The target is the transcription regulator PadR N-terminal domain-containing protein from Streptomycetaceae.

Target sequence: MNPYEVERRTLLTPVLLLLLAERGGHGYELVRRLVDMGWPDAESAHVYRVLRGLETCGAVTSHWDASDHGPARRVYAVTHQGAMELALWFVRLGELHGILHVFLERYVQLTDAAAGAGDDRPSAPLSTDRASTEPPSVDPSSTVHMRRIRK

Starting minibinder: SPLREYQAFMGGAKNFFVDLLKVVYEPRGTNDMSFDEFLALFKDLGKAYLDFAKEAQRIFEEGVRKGEDFRPKLQEAFREFLEELKRVLEAH

Predicted complex (target, then binder):
Amino acid sequence: MNPYEVERRTLLTPVLLLLLAERGGHGYELVRRLVDMGWPDAESAHVYRVLRGLETCGAVTSHWDASDHGPARRVYAVTHQGAMELALWFVRLGELHGILHVFLERYVQLTDAAAGAGDDRPSAPLSTDRASTEPPSVDPSSTVHMRRIRK
Amino acid sequence: SPLREYQAFMGGAKNFFVDLLKVVYEPRGTNDMSFDEFLALFKDLGKAYLDFAKEAQRIFEEGVRKGEDFRPKLQEAFREFLEELKRVLEAH
């Protein structure tokens, strides 16, 4: 078993939301699209289980498409709630990506540091300022409120 | 430590952005906006955050490498992020 299988299963939810936000489609098409993006162990049962959960919580909707010559098939689409939940996943995954980026850069730097060419001398001590390390406190409602007022 | 300071800064920025998304969603989640417009808005908000997070990471890494105080540059990046968020909301 691939030691990263748990991580792949955890990420299936946001990836399916992303694919559906790009365009809706049949469940079998979603399995193929997962394989195309590098999900080599995409199992149909796992995909349909996640889709059912997303439909139950309102992130996805579906309907039967019986207009084709083949058997009736479910067409899935993301909802407004699903788009918002996808944006929350984007924040989570962006944070993880930043950690992974640092890891990969530092790994590559191991060979460069062993070459002994890096001479990054600290400059003179910085002039002190009283800038906080915390982001400025800004009420999210005041940012959104400005838009509401303009409308 | 410099890493802990950076992590606290980014945690605060993340919490602010998550709260912003929730506030923006609430008035629009009931049909005030077409799905395509809604998706475009949230895509633009998300891109603004991603651009900020990438810039913040670059500022931190450079500051640590050079032994420089990264805090003023992080605060400026956050201010620019706030301005971009306002621009996105005004455009939609």

All structures and binding outcomes described here were predicted computationally rather than measured.

The first design carried V23N, which left the modelled interaction about as strong as in the starting binder. On the binder's first helix, valine had rested against target V144, whereas asparagine hydrogen-bonded to target S141. One contact may have compensated for the other. The starting binder remained the parent, the best design so far.

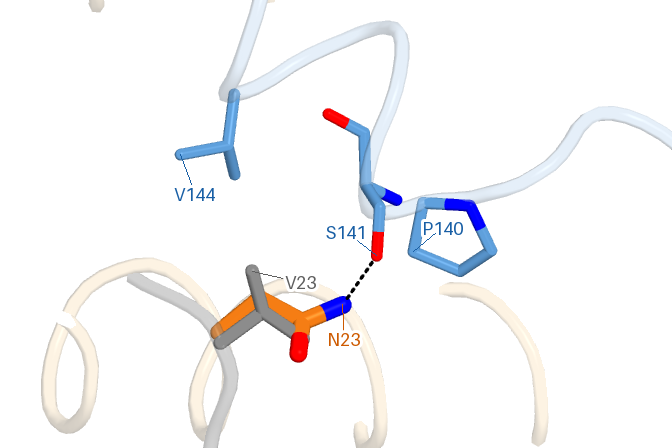
V23N near target P140, S141 and V144, with the old side chain in gray, the new one in orange and target residues in blue. Throughout, dashed lines are the polar contacts of just the one model drawn; the text counts only contacts that most of the models share.

Combining F16K, M33R and E68K was predicted to destabilize the complex. In the parent, binder F16 lay against target V138 and P140, M33 made a backbone hydrogen bond with target H80, and E68 grazed target L126. The variant could not be placed reliably and was dropped. Putting a charge against valine and proline is a plausible cause, although no substitution was tested alone.

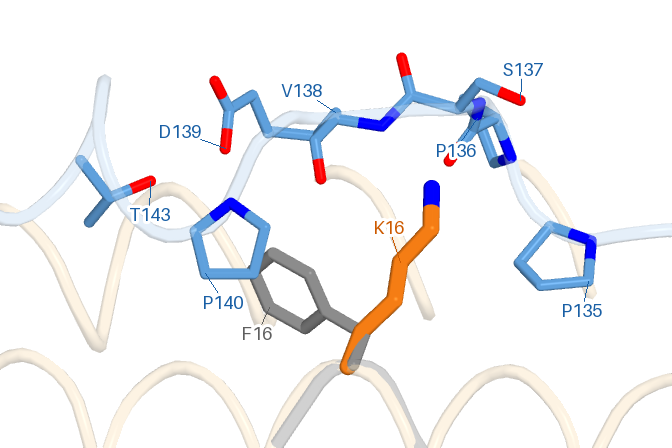
F16K overlaid on the parent's pose, near target V138 and P140.

With K14N, V24K and F42W, the modelled interaction got weaker. Binder K14 had touched target V91 and formed a salt bridge with target E95, V24 had brushed target V144, and F42 had sat against target M84 and A87. No dependable binding arrangement emerged, so the parent stayed. The missing salt bridge, the new charge or the bulkier ring could each have contributed.

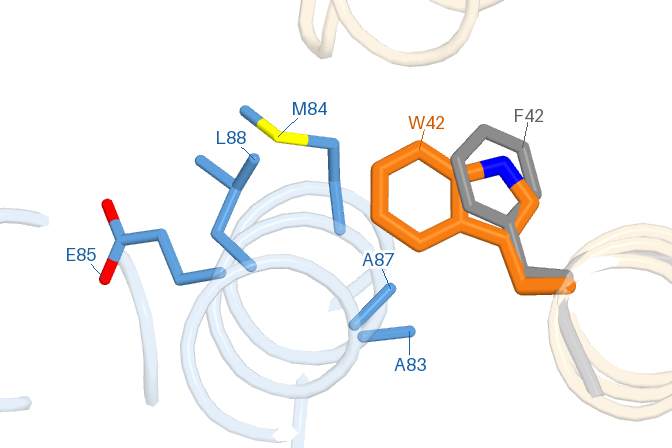
F42W overlaid on the parent's pose, near target A83, M84 and A87.

P27E, near the end of the first helix, was predicted to stabilize the complex. Proline had only skimmed target R148, while glutamate settled against target V144. Its flexible side chain may reach the target more easily, and removing proline may also have suited the helix. This design became the parent.

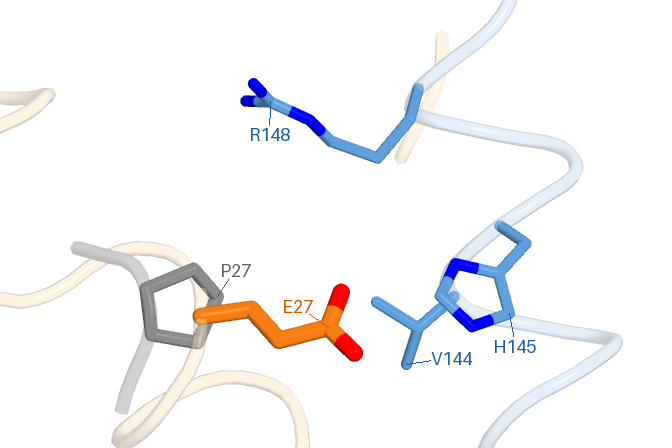
P27E beside target V144, H145 and R148.

The loop substitution T30F weakened the modelled interaction. Threonine had leaned on target H80, but with phenylalanine the binder had no reliable placement. A large aromatic ring may be hard to accommodate in this loop, and it was not kept.

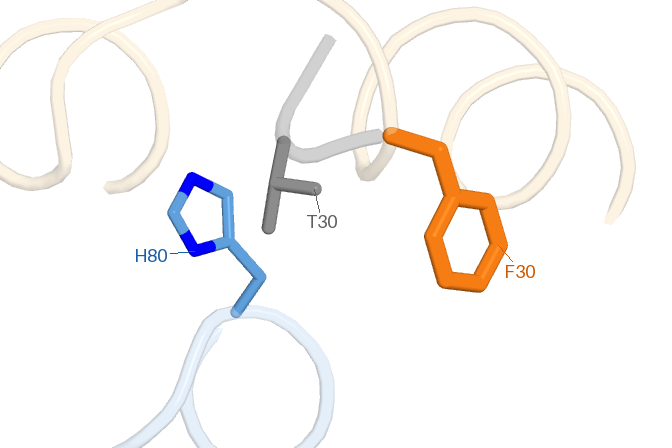
T30F overlaid on the parent's pose, beside target H80.

F35V, on the second helix, made the modelled interaction much stronger. Valine kept the ring's contacts with target V78, T79 and H80, and added a backbone hydrogen bond to that histidine. The binder shifted, bringing its L39 and F42 against target A83 while its F38 lost that contact. The smaller side chain probably let the helix seat more snugly. F35V was carried forward alongside P27E.

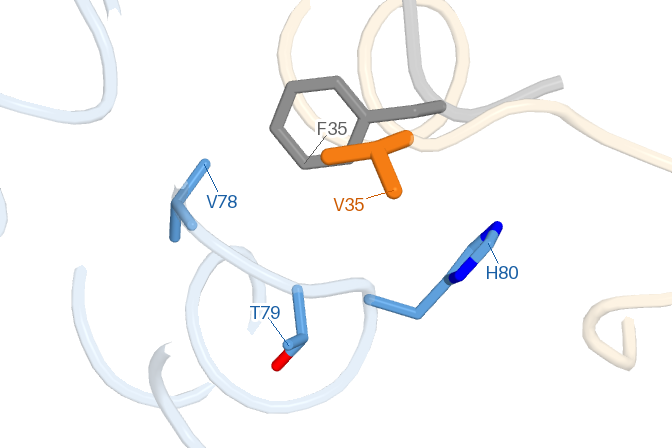
F35V with target V78, T79 and H80, the old binder overlaid on the new pose.

One helical turn along, L39A was predicted to destabilize the complex. Leucine had reached target A21, V78 and A83. Alanine scarcely met A83, and binder F42 lost its contact there too. This position seems to need enough hydrocarbon to span the gap, and leucine was retained.

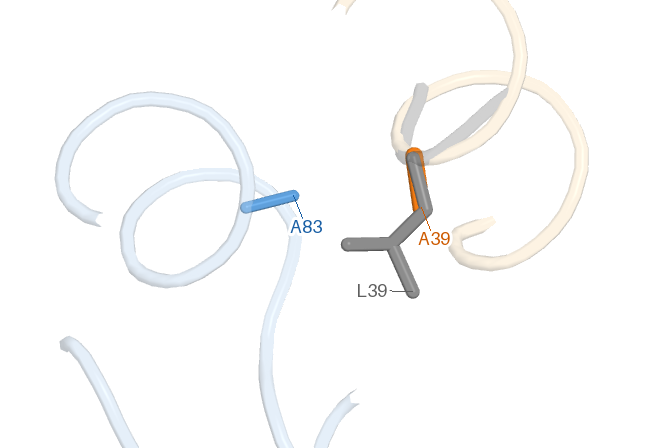
L39A beside target A83, the old binder overlaid on the new pose.

K54V left the predicted stability essentially unchanged. Neither side chain at this second-helix position made a consistent target contact. The binder shifted and its L20 picked up target M146, but the parent was not replaced.

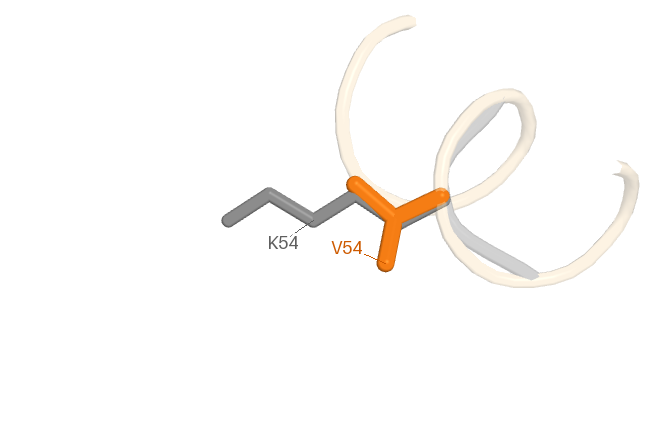
K54V, the old binder overlaid on the new pose, with no target residue close enough to draw.

T30E also made little difference to the modelled interaction and was not adopted. Glutamate lay against target H80 as threonine had, despite a shift in pose. Together with T30F, this suggests that the loop accepts a flexible polar side chain more readily than a rigid ring.

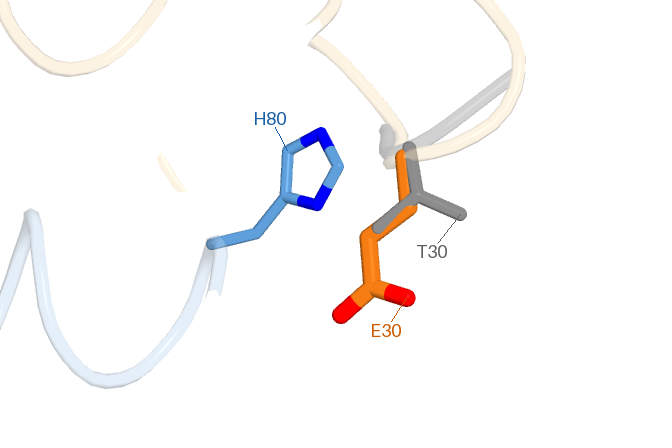
T30E beside target H80, the old binder overlaid on the new pose.

A design combining F42L, A53R and R71N was predicted to stabilize the complex. On the second helix, L42 kept target A83 and A87 but gave up M84, while R53 hydrogen-bonded to the backbone of target G94, where alanine had made no lasting contact. On the third helix, N71 just reached target R130.

Elsewhere, binder V18 moved from target L88 to V91, binder L21 left L88 and joined binder K22 against target M84, and binder T30 lost target H80. Both the repacking and arginine's long reach may have helped, but their contributions could not be separated. All three substitutions entered the parent.

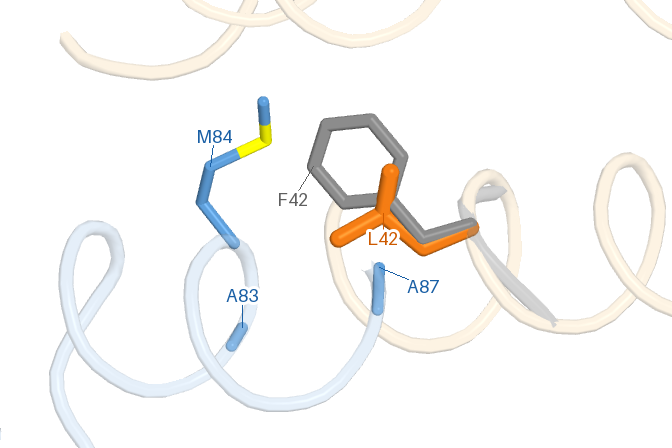
F42L with target A83, M84 and A87, the old binder overlaid on the new pose.

The reversal N71R left the modelled interaction about the same. Arginine found no steady partner, and contacts disappeared between binder V18, D69 and Q75 and target V91, R130 and E134, respectively. N71 stayed, though this result suggests that the preceding gain came mainly from position 42, position 53 or both.

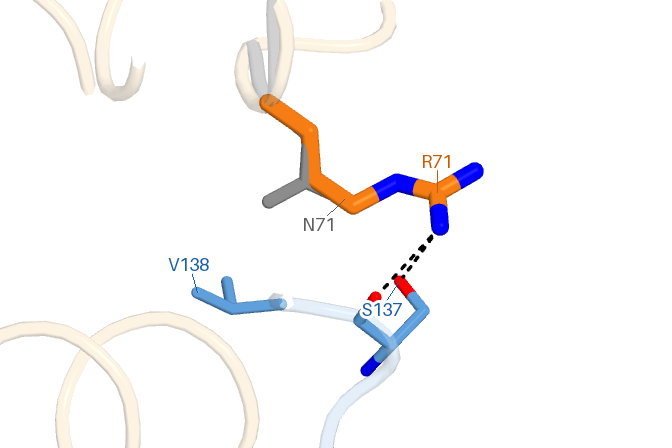
N71R with target S137 and V138, the old binder overlaid on the new pose.

L82V, on the third helix, was predicted neither to stabilize nor to destabilize the complex. Valine still met target V138, so the shorter hydrophobic side chain appeared sufficient. The parent kept leucine.

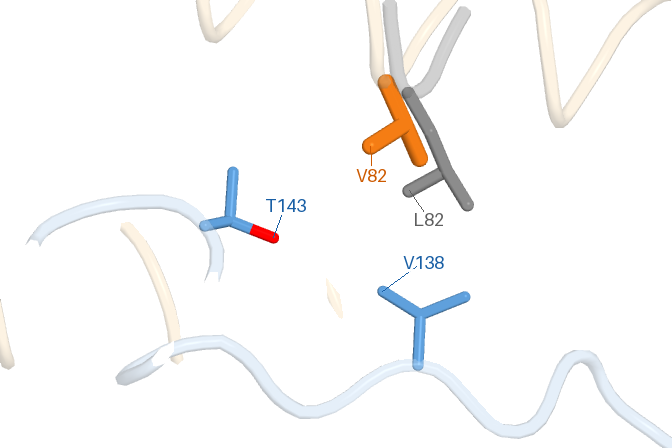
L82V near target V138 and T143.

Together, L20A, K22F and E68S had little effect on predicted stability. Alanine gave up leucine's contacts with target T143 and V144 and only grazed M146. Phenylalanine kept lysine's contact with target M84 and added L88, while loop position 68 remained unengaged. The pose shifted, and binder D69, L82 and K86 lost contacts. The ring's extra packing may have offset these losses, but the design was not carried forward.

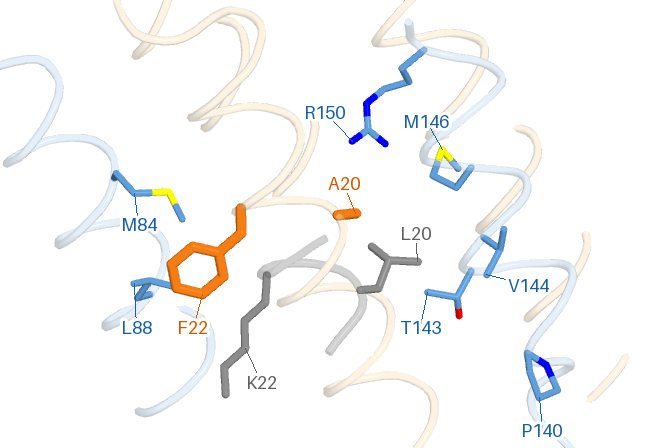
L20A and K22F near target M84, L88, T143, V144 and M146.

The modelled interaction held steady with N71E, Q75K and F78W, all on the third helix. E71 brushed target A131 instead of R130. K75 lost glutamine's hydrogen bond to the target E134 backbone and its contact with target P136, while W78 kept target P136 but lost P135. Binder E5, L82 and K86 also shed contacts as the pose shifted. The contacts do not explain why this cost so little, and the parent stayed.

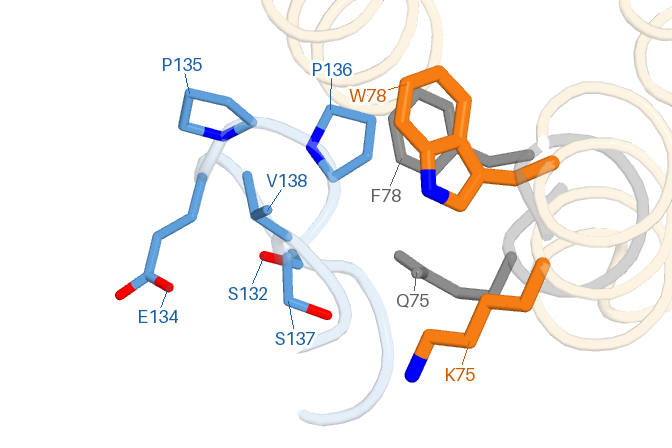
Q75K and F78W near target E134, P135 and P136.

G29E produced no clear change in the modelled interaction. Glycine's backbone hydrogen bond to target H80 disappeared, as did the contact between binder K86 and target M146. Neighbouring binder R28 came to rest against H80, perhaps compensating. Glycine was retained.

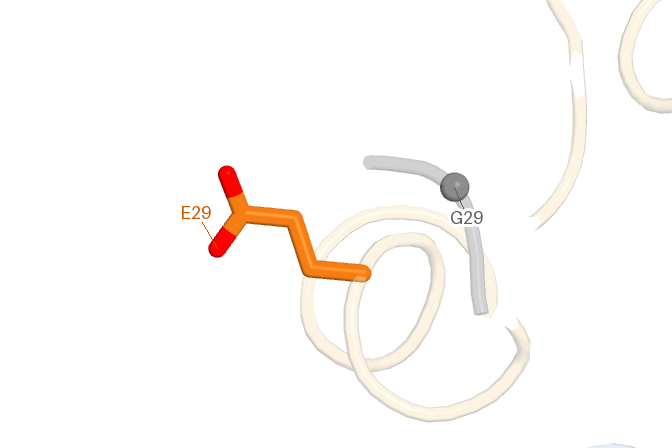
G29E, the old binder overlaid on the new pose, with no target residue near enough to show.

With V23K, F38L and N71R, the complex was predicted to be about as stable as the parent's. K23 lost valine's contact with target V144, R71 had no steady partner, and L38 preserved the ring's contacts with target H80 and A83. In the shifted pose, binder Y25 hydrogen-bonded to the target Q81 backbone and binder T30 regained H80, while binder E5, G29 and D69 lost contacts. These exchanges seemed to balance, and none of the substitutions was kept.

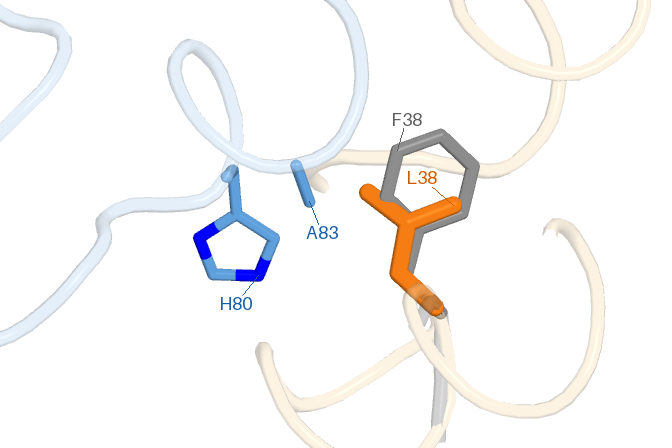
F38L with target H80 and A83, the old binder overlaid on the new pose.

The best design overall carried P27E, F35V, F42L, A53R and R71N. Its modelled interaction was much stronger than the starting binder's, and its interface was predicted with confidence.

Final sequence: SPLREYQAFMGGAKNFFVDLLKVVYEERGTNDMSVDEFLALLKDLGKAYLDFRKEAQRIFEEGVRKGEDFNPKLQEAFREFLEELKRVLEAH

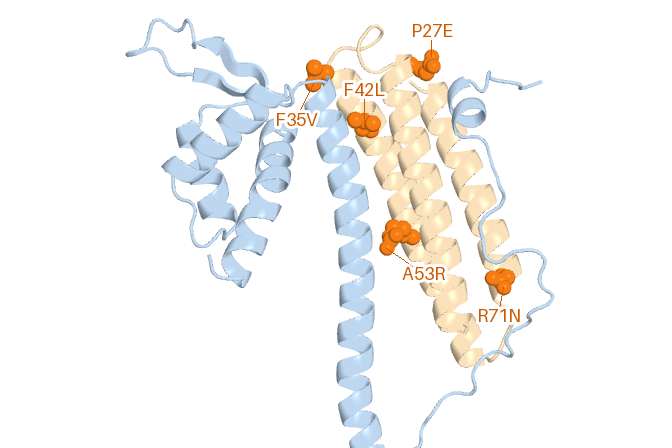
The final complex, with the target in pale blue, the binder in pale orange and side chains that differ from the start as orange spheres.

Against this target, the predictions favor well-sized hydrophobic side chains along target V78 to V91. The clearest preferences are for valine over phenylalanine at binder position 35 and leucine over alanine at 39. Binder L42 fits beside them, position 38 appears to accept phenylalanine or leucine, and F17, V18, L21, Y25 and Y49 extend the patch. A second surface, target P135 to H145, is covered by binder F9, F16, L20, F78 and leucine or valine at 82, with glutamate favored over proline at 27.

Around that packing, the favored design pairs binder K14 with target E95, binder R53 with the target G94 backbone, and the loop at binder G29 and M33 with target H80. The predictions argue against phenylalanine at binder position 30 and against trimming L39 to alanine. More tentatively, since these changes came in groups, they discourage putting a charge at 16, removing K14 or enlarging position 42 to tryptophan.